Designing a minibinder against a MaoC family dehydratase

The target is a bacterial MaoC family dehydratase.

Target sequence: MAAPDSFEFPIERGKVHEFALAVTDDNPVFHDESSARAKGFASVPAPPTFAMCASFFQPPGSQAIPEGLDMRYVLHGEQEFIYHRPVVAGDRLYGASKAEPSFAKEGRRGGTMTFYPIATEYRDAAGELVLTVRTVTIVTSGTVQE

Starting binder: SFLKYLILFHAYAVLKYAKERAKTGSKAPRYEVKNLSAIEKMAKSMSEEEVKKLAKELLKEAYDILDQ

Computed backbone of the complex, before any changes:
């Protein structure tokens, strides 16, 4: 899939509040601006996992793996969050995803495991890098049929 | 469902963040959550109430660390 050069991800206080409710996180900083300011934030901070809410939980690179896979053999490997500064409500981020080269390893049961890393860099309006989210998807050898 | 996975993943990620911040002293630590398939399997095997209980325990641990 041809991914766009960038996509907009505005950080909205209401969405942070709703996300925190959904994940049952009652830390007052996510629900009350006065509480957040008392902790030294400029506004309600985004939780460490909030980038998963970039209106898609389906980043463009999710389709960089082969089509027609049996999803029983697709595993979520890891996710890495690299913050360069805190993200708070009122921030407007611009994300761009890039598939990194895939690679293979021998699986524990003698099959092949293929790793599909995708990195999404979020920058502010000045172009400064704010956050990188890296996700690795693993496909086992029993899933590549075509 | 995806919600049970998201609840657990968030709790584990916050705990990992808290531990890395405590270890390094950085307010912007690099951290990662590995073995996501294991978290998925755990969430599928648990009721929603069990998931929320575990997540609350993990978050309490994380926030106790961060309050130091």
């Amino acid at each position: 899939m041809a991914a766009p050069d960038s996509f907009e991800f505005p950080i909205e206080r209401g969405k942070v509040h709703e996300f925190a409710l959904a994940v049952t996180d009652d830390n007052p900083v996510f629900h009350d601006e006065s509480s957040a300011r008392a902790k030294g934030f400029a506004s309600v901070p985004a939780p460490p996992t909030f980038a998963m809410c970039a209106s898609f939980f389906q980043p463009p690179g999710s389709q960089a793996i082969p089509e027609g896979l049996d999803m029983r053999y697709v595993l979520h490997g890891e996710q890495e969050f690299i913050y360069h500064r805190p993200v708070v409500a009122g921030d407007r981020l611009y994300g761009a995803s890039k598939a990194e080269p895939s690679f293979a390893k021998e699986g524990r049961r003698g099959g092949t495991m293929t790793f599909y890393p995708i990195a999404t860099e979020y920058r502010d309006a000045a172009g400064e890098l704010v956050l990188t989210v890296r996700t690795v998807t693993i496909v086992t050898s029993g899933t590549v049929q075509e | 469902s995806f919600l049970k996975y998201l609840i657990l993943f968030h709790a584990y990620a916050v705990l990992k963040y808290a531990k890395e911040r405590a270890k390094t002293g950085s307010k912007a630590p690099r951290y990662e959550v590995k073995n996501l398939s294991a978290i998925e399997k755990m969430a599928k095997s648990m009721s929603e109430e069990e998931v929320k209980k575990l997540a609350k325990e993990l978050l309490k641990e994380a926030y106790d660390i961060l309050d130091q």

All structures and outcomes here are computational predictions, untested by experiment.

Introducing A13E and V33P into the starting binder, our first baseline, leaves its predicted affinity about the same. Binder Glu13 rests against target Thr49, which alanine only grazed. Proline has no backbone NH, and position 33 trades its backbone hydrogen bond with target Gln79 for packing against Glu78 and Glu80. Gains and losses may cancel, and neither replacement is kept.

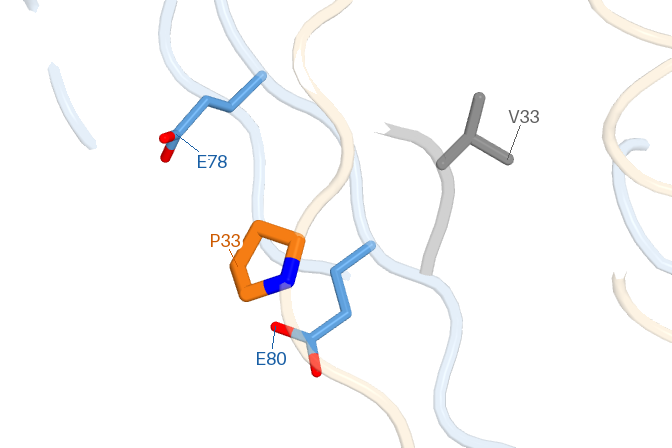
V33P beside target Glu78 and Glu80, with the old binder laid onto the new pose, the old side chain gray, the new one orange and target residues blue. Each close-up shows one of several predicted models, with close polar atoms joined by dashes; the text follows the consensus of the predictions, so the two can differ.

In terms of predicted binding, A28I with E32R is an improvement over the baseline. In a binder loop, Ile28 extends alanine's contact with target Tyr83 to His84 and Arg85. On the binder's strand, Glu32 sat near the like charges of target Glu78 and Glu80, whereas Arg32 forms salt bridges with them. Turning repulsion into attraction plausibly helps, though the added packing may too. Both replacements carry forward.

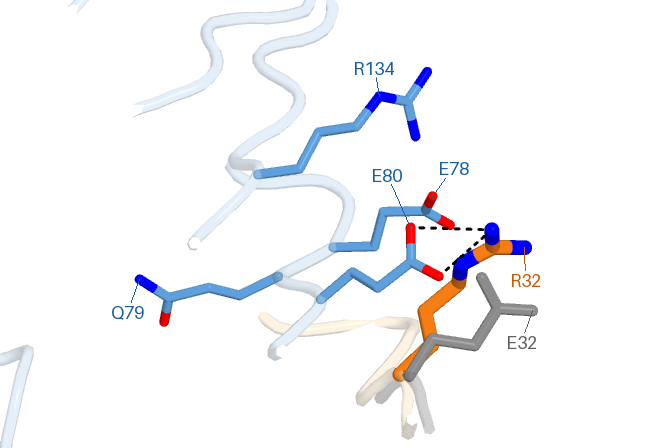
E32R with target Glu78, Gln79, Glu80 and Arg134.

K41R, A55E and Y63F together: a probable impairment of modelled binding. In the binder's third helix, Phe63 loses tyrosine's hydrogen bond to target Asp25 and its packing there and on Asn27, while Glu55 gains a hydrogen bond to target Thr24. Binder position 41 makes no lasting contact either way. The effects cannot be separated, and the baseline stays.

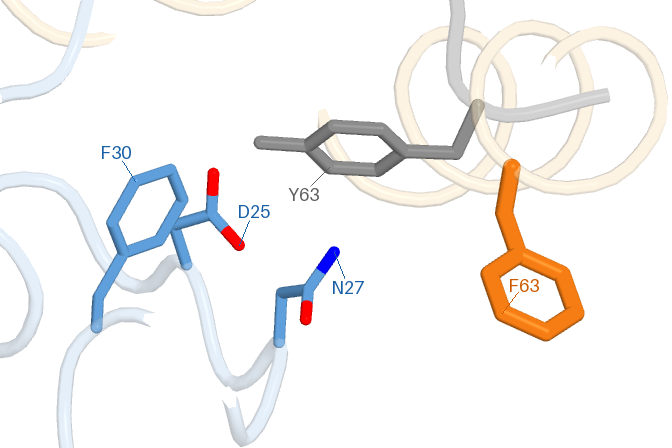
Y63F near target Asp25, Asn27 and Phe30.

Introducing S37Y into the binder's second helix increases its predicted affinity. Tyr37 keeps serine's backbone pairing with target His76 and, while giving up a further hydrogen bond there, packs against target Leu75. Covering that hydrophobic side chain likely explains the gain, which comes even as binder Arg32 loses its salt bridge to target Glu80. This candidate becomes the baseline.

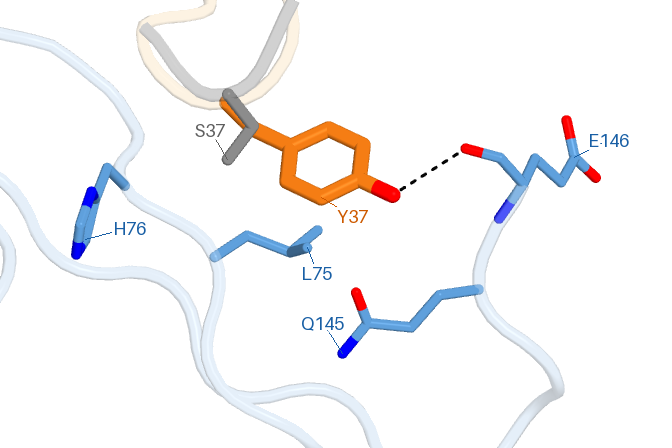
S37Y with target Leu75, His76, Gln145 and Glu146.

For predicted binding, H10M with R32K is a large step backward. His10, in the binder's first helix, hydrogen bonds to target Asp25 and Thr49; methionine packs in the same area without those bonds. Binder Lys32 preserves the salt bridge to target Glu78, so suspicion falls mainly on the loss of histidine.

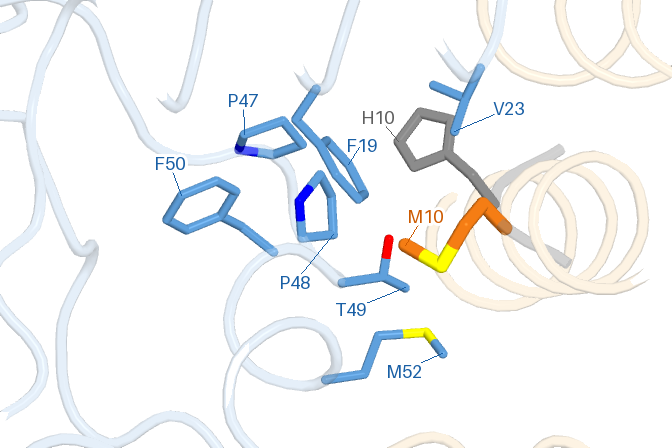
H10M among target residues including Phe19, Val23, Thr49 and Met52.

L36M, in the binder's second helix, is a probable impairment by the prediction. Methionine covers the same target stretch as leucine, His76 through Gln79, and keeps the backbone hydrogen bond to Gly77, but loses the one to His76. Branched leucine may seat the backbone better, and it stays.

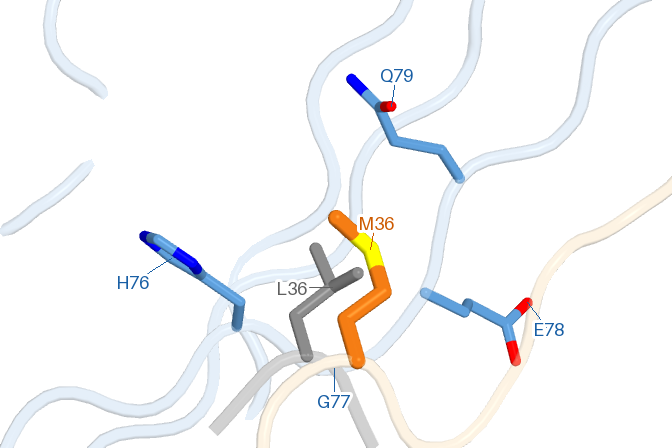
L36M against target His76, Gly77, Glu78 and Gln79.

Introducing I7F, R30N and Y37Q sharply decreases predicted affinity. Binder Asn30 cannot reproduce arginine's salt bridge to target Glu80, and Gln37 gives up tyrosine's packing on target Leu75. The bulkier binder Phe7 reaches target Ala22 as binder Leu3 loses touch with it. Any of these could contribute.

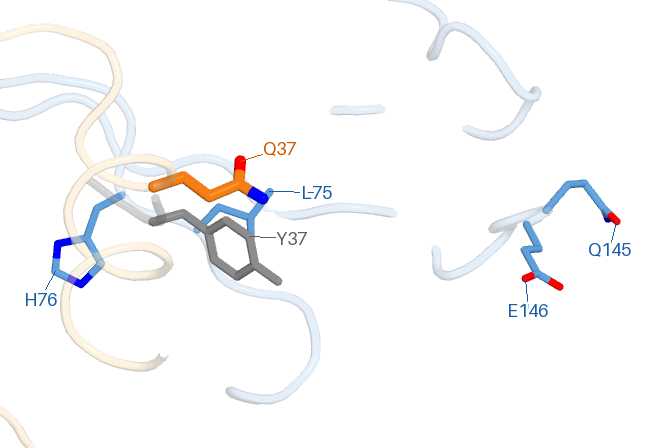
Y37Q with target Leu75, His76, Gln145 and Glu146.

In computed binding, the combination of Y5F, F9L and K19E improves on the baseline. All lie in the binder's first helix. Leu9 retains phenylalanine's contacts with target Met52 and Gln79 but not Thr49 or Phe81, while binder Phe5 and Glu19 have no stable target partner. Elsewhere, binder Lys56 now meets target Thr24. The contacts do not readily explain the gain, but all three replacements carry forward.

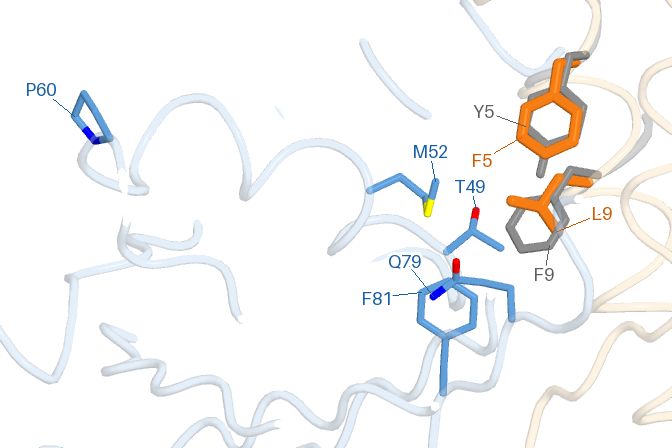
F9L and Y5F with target Thr49, Met52, Pro60, Gln79 and Phe81.

R32W on the binder's strand: a probable large impairment of predicted binding. Tryptophan lies against target Glu80 as arginine did, but removes a positive charge beside an acidic patch. Packing also slips elsewhere, with binder Leu9 and Leu36 leaving target Gln79. Lost charge, added bulk or both may be responsible.

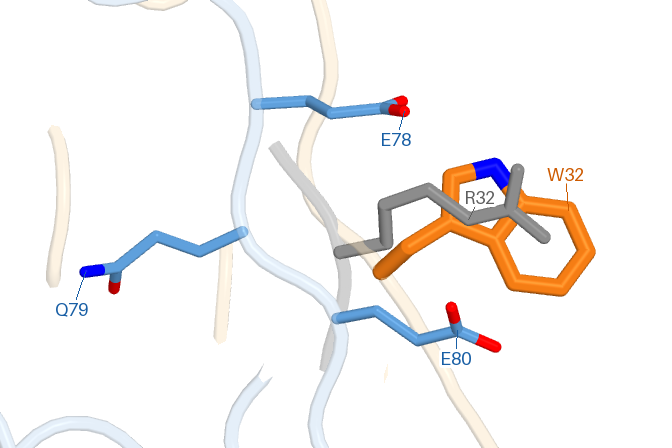
R32W beside target Glu78, Gln79 and Glu80.

Introducing Y31K and K34N into the same strand greatly lowers expected affinity. Binder Lys31 keeps the backbone bond to target Phe81 and the contact with Pro48, but loses the ring's packing against Phe81 and Tyr83. Binder Asn34 only brushes target Glu78, where lysine packed. A charged chain seems a poor substitute in that aromatic cluster, although either replacement could be costly.

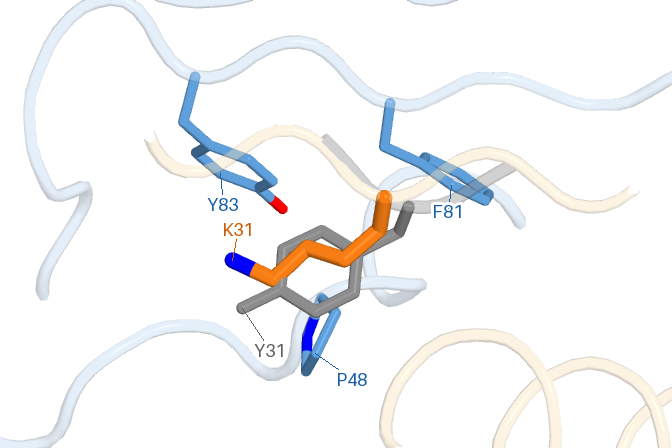
Y31K with target Pro48, Phe81 and Tyr83.

As modelled, I7Y with R32Y is a long step back in binding. Binder Tyr7 adds a hydrogen bond to the backbone of target Ala22, while binder Leu3 loses its contact there. Binder Tyr32 still touches target Glu80 but, like tryptophan, is uncharged. That echoes R32W, without ruling out a cost at position 7.

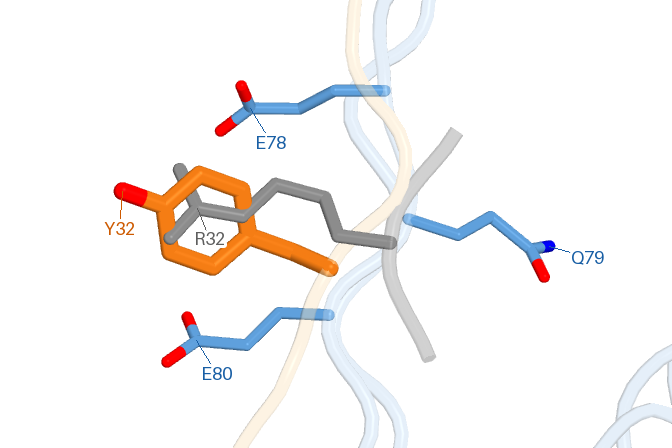
R32Y beside target Glu78, Gln79 and Glu80.

L59I in the binder's third helix: a probable wash for predicted binding. Both isomers rest against target Asp25, suggesting that the branch point matters little here. Leu59 stays.

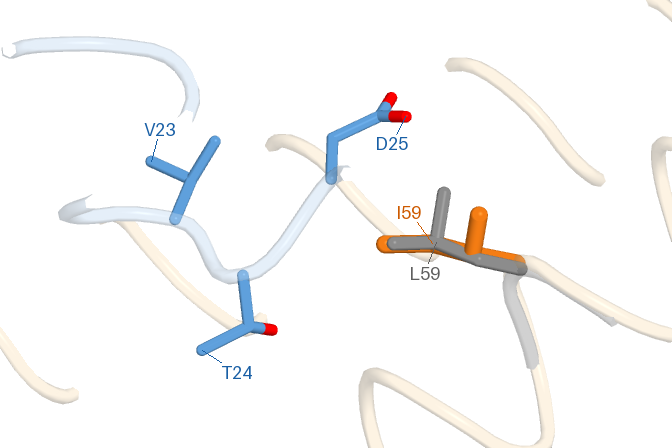
L59I near target Val23, Thr24 and Asp25.

Introducing K41E into the binder's second helix leaves predicted affinity essentially unchanged. Neither side chain steadily engages the target, which probably explains why a charge reversal is tolerated. The baseline keeps Lys41.

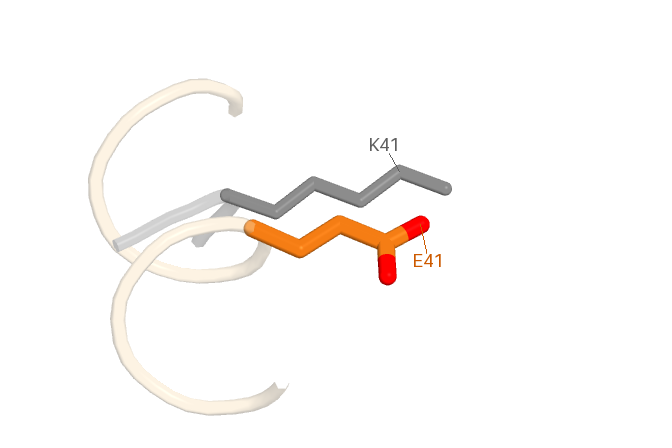
K41E, with no target residue close enough to draw.

In terms of predicted binding, H10Y with I28V falls far behind the baseline. Binder Tyr10 keeps a hydrogen bond to target Asp25 and reaches Phe19, Pro47 and Pro48, but loses the bond to Thr49. Binder Val28 gains packing along target Tyr83 to Arg85, while neighboring binder Pro29 loses its backbone bond to Tyr83. Broader packing apparently fails to make up for specific hydrogen bonds.

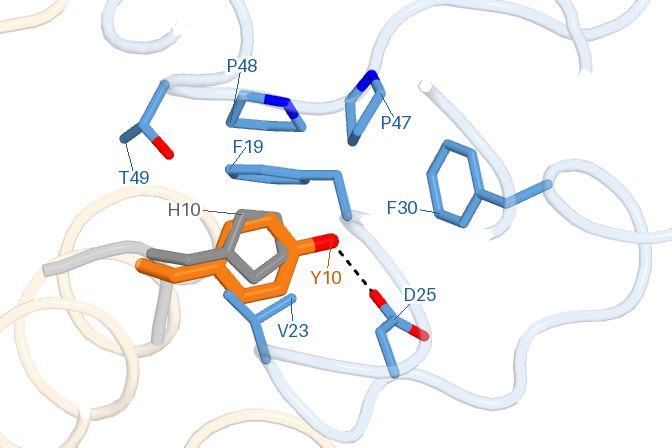
H10Y among target residues including Phe19, Val23, Asp25, Pro48 and Thr49.

L9I with H10K: probably a severe impairment, going by the prediction. Binder Lys10 forms a salt bridge with target Asp25 but lacks histidine's hydrogen bond to Thr49. Binder Ile9 holds on to target Met52 and loses Gln79. Every substitute tried for His10 drops the Thr49 bond, which suggests that it matters, though none is tested alone.

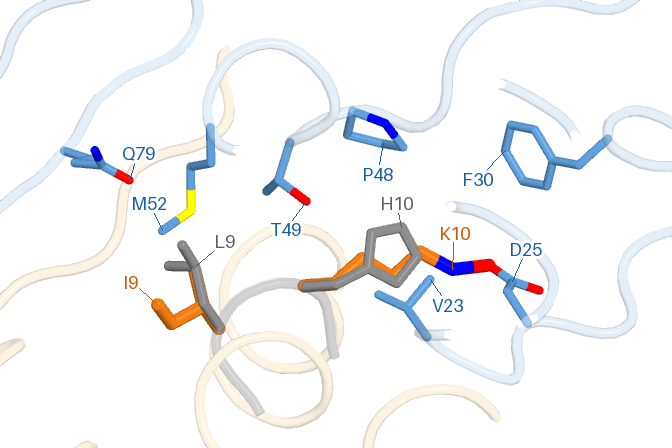
H10K and L9I with target residues including Val23, Asp25, Thr49, Met52 and Gln79.

Introducing L6I, Y31F and Y37F decreases computed affinity. Binder position 6 shifts from target Phe19, Val23 and Met52 to Cys53 and Phe56. Binder Phe31 loses contact with target Tyr83, whereas Phe37 still covers target Leu75 and adds Ile138. The first two replacements look the likelier causes.

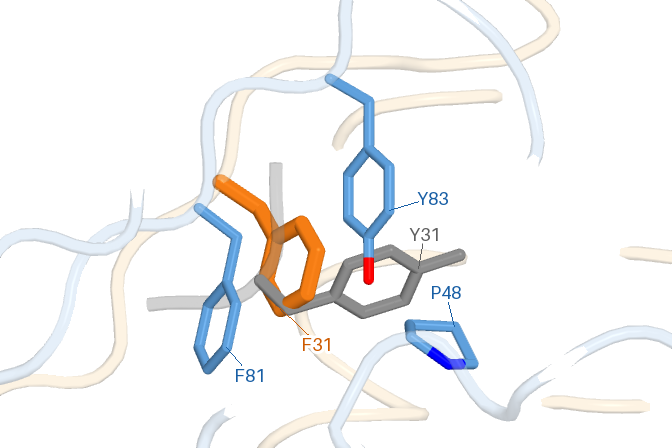
Y31F with target Pro48, Phe81 and Tyr83.

For predicted binding, R30M is a major step backward. On the binder's strand, methionine packs against target Glu80 and Ile82 but cannot form arginine's salt bridge with Glu80. Because this replacement comes alone, it is good evidence that the charge matters here.

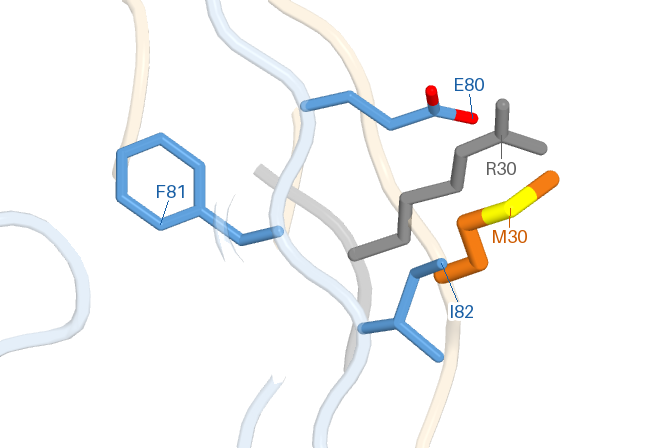
R30M beside target Glu80, Phe81 and Ile82.

Y63K in the binder's third helix: a probable wash for modelled binding, and it is not kept. Lysine gives up tyrosine's hydrogen bond to target Asp25 and its packing on Asp25 and Asn27, so these seem dispensable. Their loss alone is therefore unlikely to explain the earlier candidate containing Y63F.

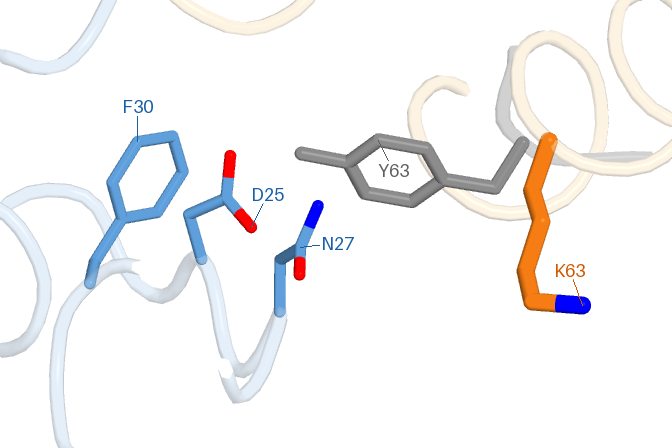
Y63K near target Asp25, Asn27 and Phe30.

The best design overall carries Y5F, F9L, K19E, A28I, E32R and S37Y. It is predicted to bind far better than the starting binder, with a confidently modelled interface.

Final binder: SFLKFLILLHAYAVLKYAEERAKTGSKIPRYRVKNLYAIEKMAKSMSEEEVKKLAKELLKEAYDILDQ

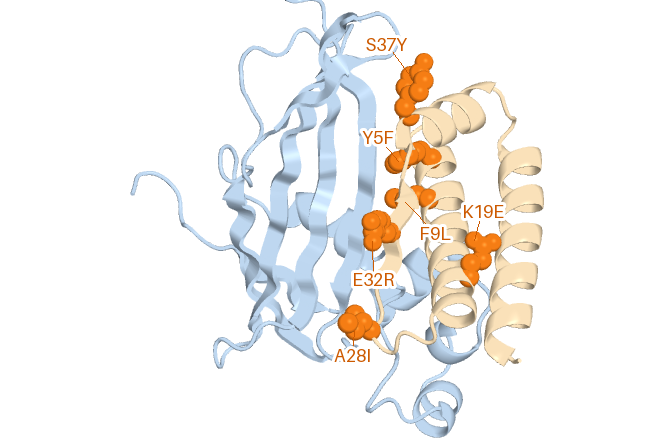
The final complex, with the target pale blue, the binder pale orange and side chains that differ from the start as orange spheres.

Against this target, the predictions favor a binder whose backbone pairs along target His76 to Tyr83 and presents positive charge to Glu78 and Glu80. Arginine suits binder positions 30 and 32, where methionine and tryptophan, respectively, are very costly. Nearby, the favored binder residues are Tyr31 against target Pro48, Phe81 and Tyr83, leucine over methionine at 36, and an aromatic ring at 37 to cover target Leu75.

In the binder's first helix, the predictions favor aliphatic Leu6, Ile7 and Leu9 around target Phe19, Val23 and Met52, with binder His10 linking target Asp25 and Thr49. These preferences, like that for Tyr31, rest on combined replacements. Binder positions 41, 59 and 63 show some tolerance. The changes to avoid are those that strip positive charge from the strand, loosen the aromatic packing at 31, or trade the hydrogen bonds of His10 for bulk or charge.